# Designing a minibinder for a Lactococcus DUF2513 protein

Our target is a DUF2513 domain-containing protein from Lactococcus: MELTHNCALDIMLYLETNLKLNGNIDSVKLVKALNRYSETYVLYNISQLLNSGYISALALETLASTAYIITDITPAGHAYINDH

Our starting binder is a helical miniprotein of 63 residues: SREEEEAILSDFVSRVSGATSEAEMKSTAKSLATGLEQFIKDNEGSSNNADYRKLARSAWKVV

Computed backbone of the complex, before any changes:
Amino acid sequence: MELTHNCALDIMLYLETNLKLNGNIDSVKLVKALNRYSETYVLYNISQLLNSGYISALALETLASTAYIITDITPAGHAYINDH
Amino acid sequence: SREEEEAILSDFVSRVSGATSEAEMKSTAKSLATGLEQFIKDNEGSSNNADYRKLARSAWKVV
């Protein structure tokens, strides 16, 4: 899906620009930064990037909601950015 | 309520993400998990406790 691919790339580019060594970026911050997409859509794309092995993240969950704390871009994630 | 759930999740995220090291993240997650477990105990019968229990479990995974 075009929107899914665009959102995933926007997330990865934001991380590439803003994620510092030993730092992190949380999904609350990402949702605010990428407000052209819905919260649910950004969270879905984060989950897809995590499951695909493109990022490292910690998940904090309730029954209805999940939040992520993204700690790294993996080598596969960097390759994804370079190929798109 | 959804609003209460989102607020506590956002608070947990803010506190864990504010850590400056992996060790600090784990320590913070442990403190939040134990505090939430105590809150559940003190509020026996609350309809939100299933949500809080899942959140505590996920925080323990960070530890």

The site runs from the target's strand residues Leu58 to Glu61, through a loop from Thr62 to Ser65, and on to strand residues Thr66, Ala67 and Ile69. Target Asn22, Asn24, Asp26 and Val28 complete it. The binder meets this surface mainly with helices 1 and 3.

Every structure and every effect on binding here is computed, not measured. Each design is made from the best one so far, which we call the parent.

## 1. Leu55 to Tyr

We begin by changing Leu55 to Tyr on binder helix 3, and the design scores far below the parent. The leucine rests against target Leu60 and Glu61, and its backbone hydrogen-bonds to that of Glu61. With tyrosine, no reliable bound arrangement emerges. Perhaps the larger ring holds the backbones apart.

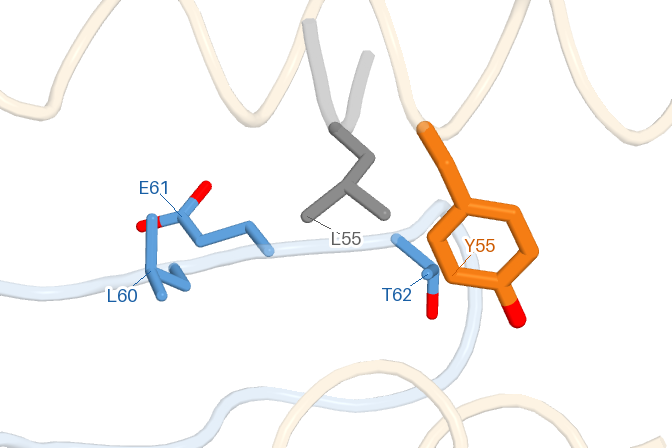
Leu55 to Tyr is laid onto the parent's pose, with the old side chain gray, the new one orange, and target Leu60, Glu61 and Thr62 blue. The close-ups each come from a single predicted structure, whose polar contacts are dashed; the text follows the consensus of the predictions, so the two can differ.

## 2. Ser58 to Asn

One turn along, Ser58 to Asn is predicted to diminish binding sharply. The small serine sits against target Leu60 and Glu61 and hydrogen-bonds to the Glu61 backbone. Asparagine can make hydrogen bonds too, but may need too much room. Its own contacts are uncertain.

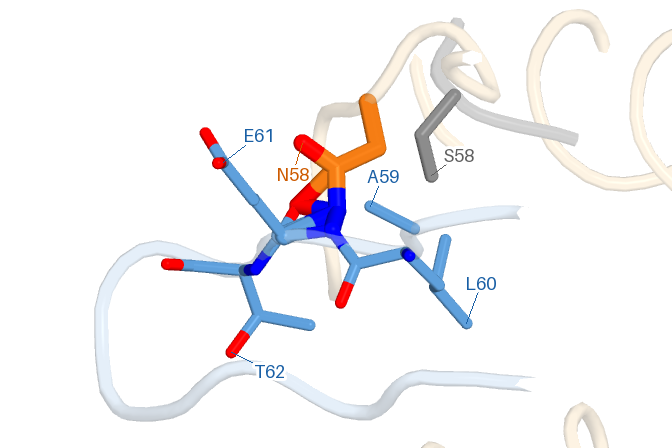
Ser58 to Asn appears beside target Ala59 through Thr62.

## 3. Glu5 to Val and Lys54 to Val

Combining Glu5 to Val with Lys54 to Val scores below the parent. Glu5, on helix 1, hydrogen-bonds to target Thr62 and the Ala64 backbone. Lys54, on helix 3, lies along target Glu61, Thr62 and Leu63. Valine lacks both glutamate's polar tip and lysine's reach, and without a dependable pose we cannot tell which matters.

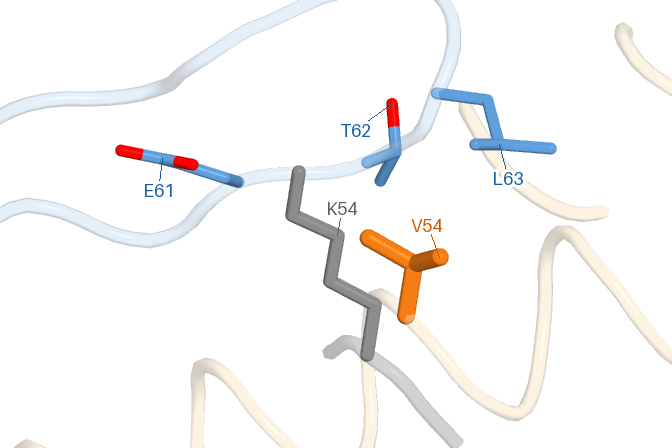
Lys54 to Val faces target Glu61, Thr62 and Leu63.

## 4. Arg2 to Lys and Lys54 to Ala

With Arg2 to Lys and Lys54 to Ala, the design scores far below the parent. Arg2 only grazes target Ala64 and Ser65, so the likelier cost is removing the long chain of Lys54 from the target's loop. That is an inference, since the changes come together and the placement is unclear.

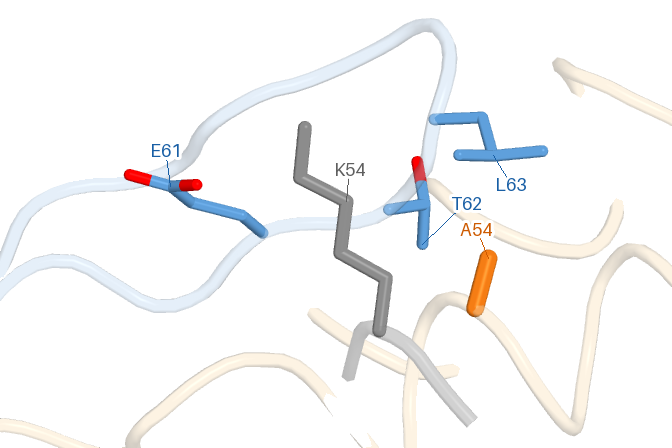
Lys54 to Ala is overlaid on the parent's pose near target Glu61, Thr62 and Leu63.

## 5. Ser10 to Met and Val62 to Arg

Ser10 to Met together with Val62 to Arg is predicted to diminish binding greatly. Ser10, on helix 1, hardly reaches target Val28, while Val62, at the end of helix 3, leans on target Leu58. The variant has no trustworthy pose. A charge beside that leucine may be unfavorable, though methionine's bulk could also contribute.

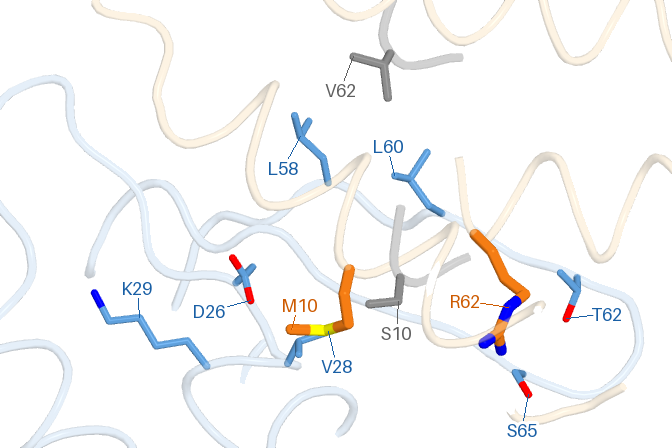
Val62 to Arg and Ser10 to Met are laid onto the parent's pose, near target residues including Val28, Leu58 and Leu60.

## 6. Leu9 to Phe

On helix 1, Leu9 to Phe scores above the parent. Leucine touches target Leu60, Ser65 and Ala67. Phenylalanine keeps these and adds Glu61, Thr62 and Thr66, so its flat ring seems to fill the bend in the target chain more fully.

Elsewhere, binder Val13 now meets target Ala67 and binder Val16 meets target Leu60, while binder Glu5 loses its hydrogen bonds and close packing at the loop. We carry Phe9 forward.

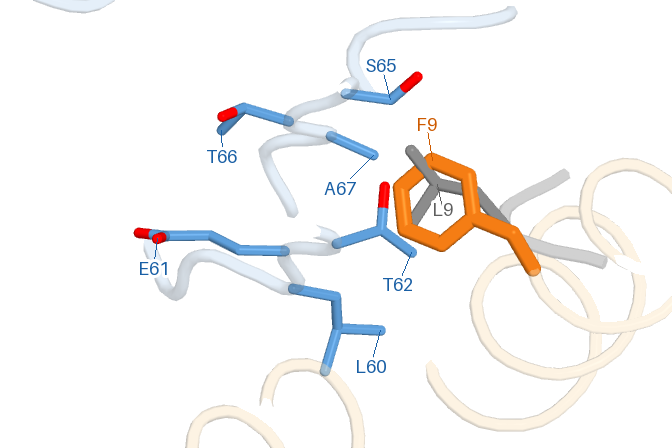
Leu9 to Phe sits among target Leu60 through Thr62 and Ser65 through Ala67.

## 7. Met25 to Thr and Leu55 to Gln

Pairing Met25 to Thr with Leu55 to Gln scores far below the new parent. Met25, on helix 2, only brushes target Asn24, Leu58 and Ile69, while Leu55 lies against target Glu61. Both replacements are more polar and might weaken hydrophobic packing, but the modelled complex is too uncertain to show how.

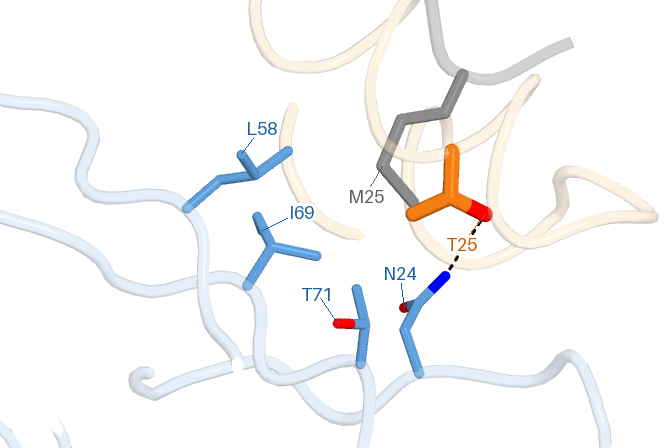
Met25 to Thr is shown with target Asn24, Leu58, Ile69 and Thr71.

## 8. Lys54 to Gly

Lys54 to Gly, on its own, is predicted to diminish binding severely. In this parent, the lysine forms a salt bridge with target Glu61 as well as lying along Glu61 through Leu63. Glycine has no side chain for either job and tends to loosen helices. Any of these could explain why the binder finds no clear position.

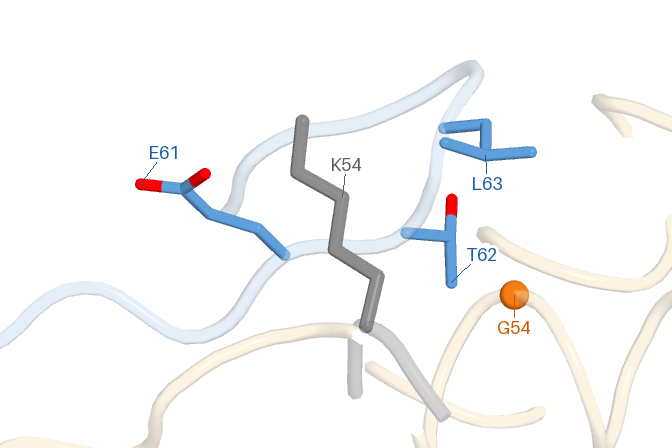
Lys54 to Gly is superimposed on the parent's pose beside target Glu61, Thr62 and Leu63.

## 9. Val62 to Ile

Val62 to Ile is predicted to boost binding greatly. Valine reaches target Leu58, whereas isoleucine, just one carbon larger, spans Leu58 and Leu60. Binder Leu55 also regains its contact with target Leu60. The gain plausibly comes from covering this hydrophobic face of the strand more completely. Ile62 joins the parent.

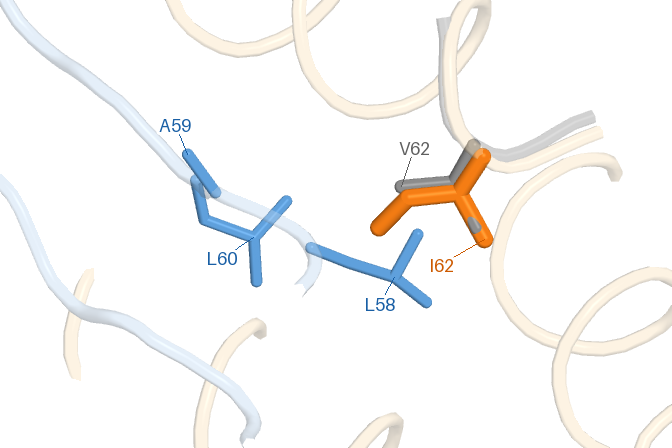
Val62 to Ile appears alongside target Leu58, Ala59 and Leu60.

## 10. Met25 to Leu and Lys54 to Ser

The design with Met25 to Leu and Lys54 to Ser scores far below the parent. We have no reliable pose, but Met25 is peripheral in the parent, and serine cannot replace the salt bridge to target Glu61. Suspicion falls on position 54, although this pair does not isolate it.

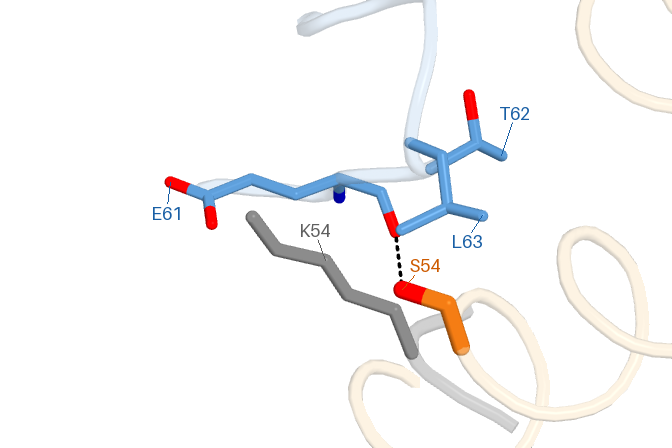
Lys54 to Ser is drawn with target Glu61, Thr62 and Leu63.

## 11. Glu5 to Val

Now Glu5 to Val comes alone, and it scores above the parent. The glutamate only skims target Thr62 by this stage, and valine does the same. The new contacts lie nearby: binder Glu6 hydrogen-bonds to target Ser65, and binder Val13 meets target Leu60, suggesting that helix 1 settles a little differently.

We keep Val5. In design 3, this change had a partner at position 54 and displaced a glutamate that still made hydrogen bonds, and either could explain the contrast.

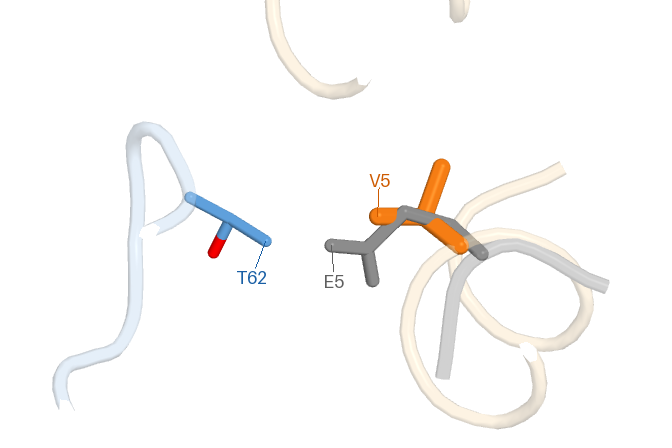
Glu5 to Val is seen next to target Thr62.

## 12. Glu6 to Leu and Asp51 to Thr

Glu6 to Leu with Asp51 to Thr is predicted to diminish binding substantially. Leu6 loses the hydrogen bond to target Ser65 and finds no lasting contact. On helix 3, Thr51 retains aspartate's contact with target Leu63 and the hydrogen bond to its backbone, but lets go of target Thr62. Either loss may matter.

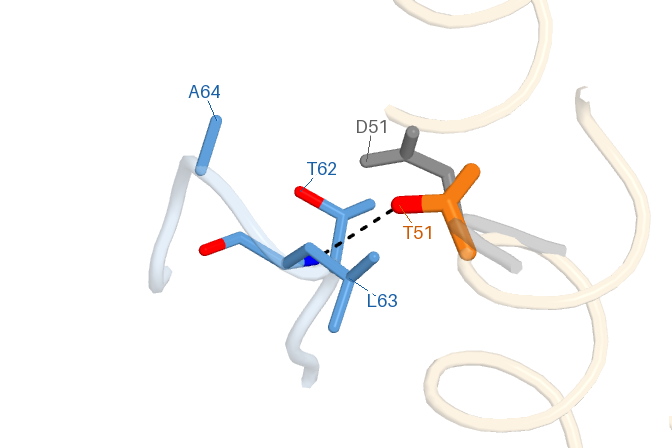
Asp51 to Thr lies beside target Thr62, Leu63 and Ala64.

## 13. Phe12 to Val and Glu44 to Pro

Changing Phe12 to Val and Glu44 to Pro gives a design that scores above the parent. On helix 1, phenylalanine scarcely meets target Leu60, yet the smaller valine nestles against it. Position 44, in a binder loop, has no consistent target contact before or after, though proline might stiffen that loop. We cannot divide the credit, and both changes go forward.

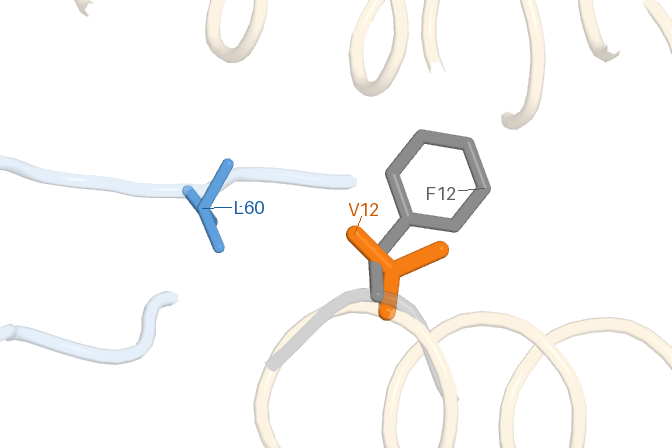
Phe12 to Val is shown opposite target Leu60.

## 14. Phe9 to Trp and Leu55 to Arg

Phe9 to Trp plus Leu55 to Arg scores far below the parent. No convincing pose remains. Tryptophan may overfill the bend that Phe9 occupies, while arginine brings a charge to where Leu55 covers target Leu60.

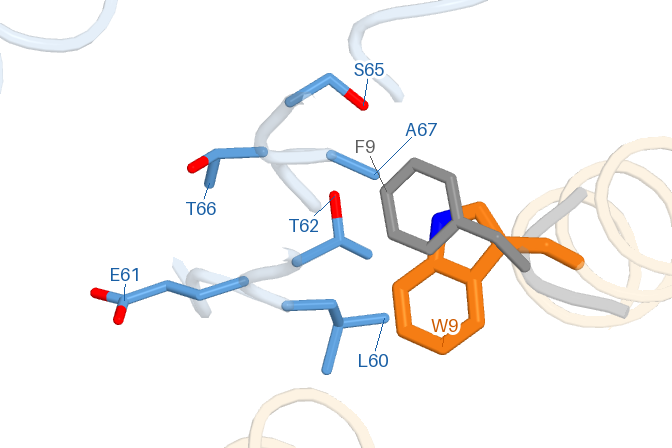
Phe9 to Trp appears among target Leu60 through Thr62 and Ser65 through Ala67.

## 15. Leu55 to Ile and Ile62 to Val

Leu55 to Ile with Ile62 to Val is predicted to diminish binding. Ile55 keeps the backbone hydrogen bond to target Glu61, but its packing moves from Leu60 and Glu61 to Thr62. Val62 reaches only target Leu58. Binder Val12 also loses target Leu60, and binder Asp51 loses target Thr62. Poorer coverage of Leu60 is a likely cause, and design 9 suggests that shortening position 62 could be enough.

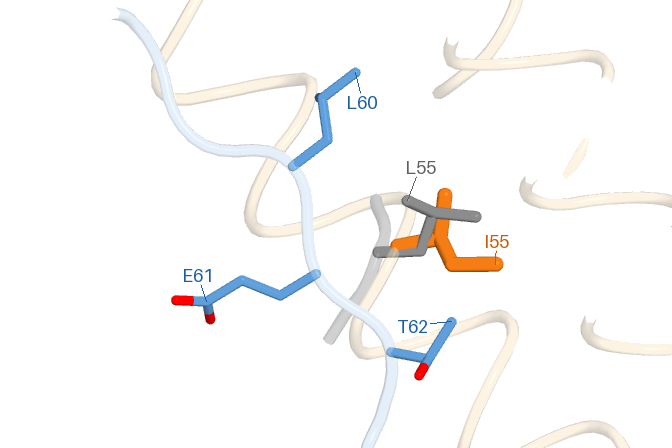
Leu55 to Ile faces target Leu60, Glu61 and Thr62.

## 16. Phe9 to Tyr and Asp51 to Arg

With Phe9 to Tyr and Asp51 to Arg, the design scores far below the parent. One change adds a hydroxyl to a closely surrounded ring. The other puts a long, positive side chain where aspartate hydrogen-bonds to the target's Leu63 backbone. The pose is unresolved, and either could be responsible.

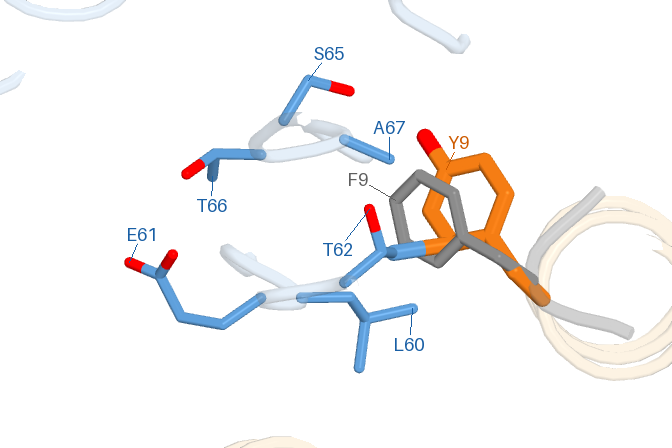
Phe9 to Tyr is drawn with target Leu60 through Thr62 and Ser65 through Ala67.

## 17. Phe9 to Tyr

By itself, Phe9 to Tyr is predicted to diminish binding sharply. The added hydroxyl is enough to leave the binder without a reliable pose, perhaps because it finds neither room nor a partner between target Leu60 and Ala67. Design 16 therefore tells us little about Arg51.

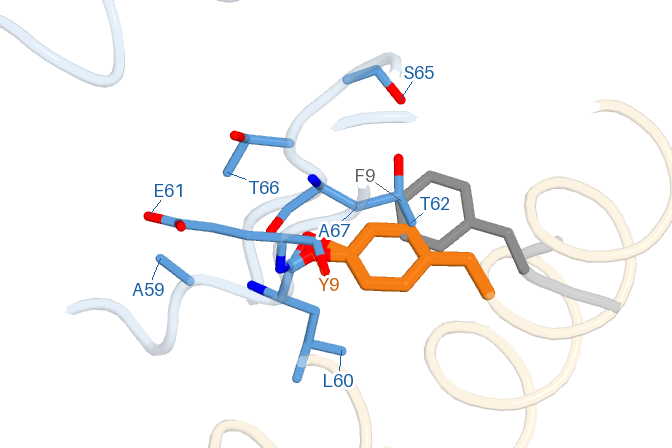
Phe9 to Tyr is shown amid target Ala59 through Thr62 and Ser65 through Ala67.

## What this target wants

The best of the series is design 13, which scores far above the start: SREEVEAIFSDVVSRVSGATSEAEMKSTAKSLATGLEQFIKDNPGSSNNADYRKLARSAWKIV

It carries Glu5 to Val, Leu9 to Phe, Phe12 to Val, Glu44 to Pro and Val62 to Ile.

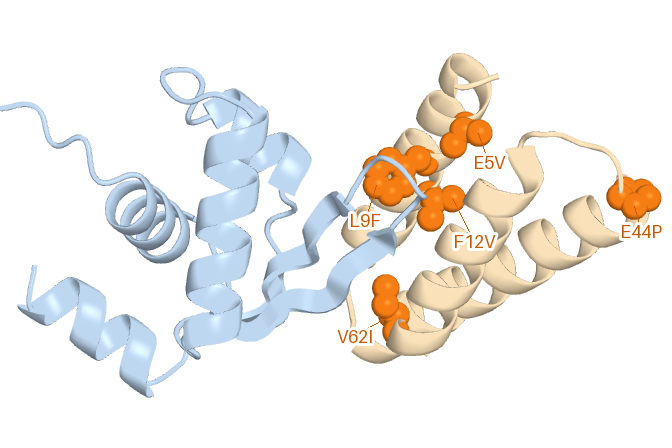
The final complex has the target in pale blue and the binder in pale orange, with side chains that differ from the start as orange spheres.

The predictions favor a snug hydrophobic cover over target Leu60. Binder Phe9 fills the neighboring bend, Ile62 spans target Leu58 and Leu60, and Leu55 and the valines at 12, 13 and 16 complete the patch. At its edge, valine is preferred to glutamate at position 5 in this setting.

Around that patch, they favor a small Ser58 against the target's Glu61 backbone and a long, positive Lys54 paired with its side chain. The best design also has hydrogen bonds from binder Glu6, Ser17 and Asp51 to target Ser65, Asp26 and Leu63, respectively, though none is tested alone.

They argue against tyrosine at 9 or 55, asparagine at 58, and stripping the side chain from 54. With less certainty, because the changes come in pairs, they also discourage tryptophan at 9, polar side chains at 55, and a charge at 62.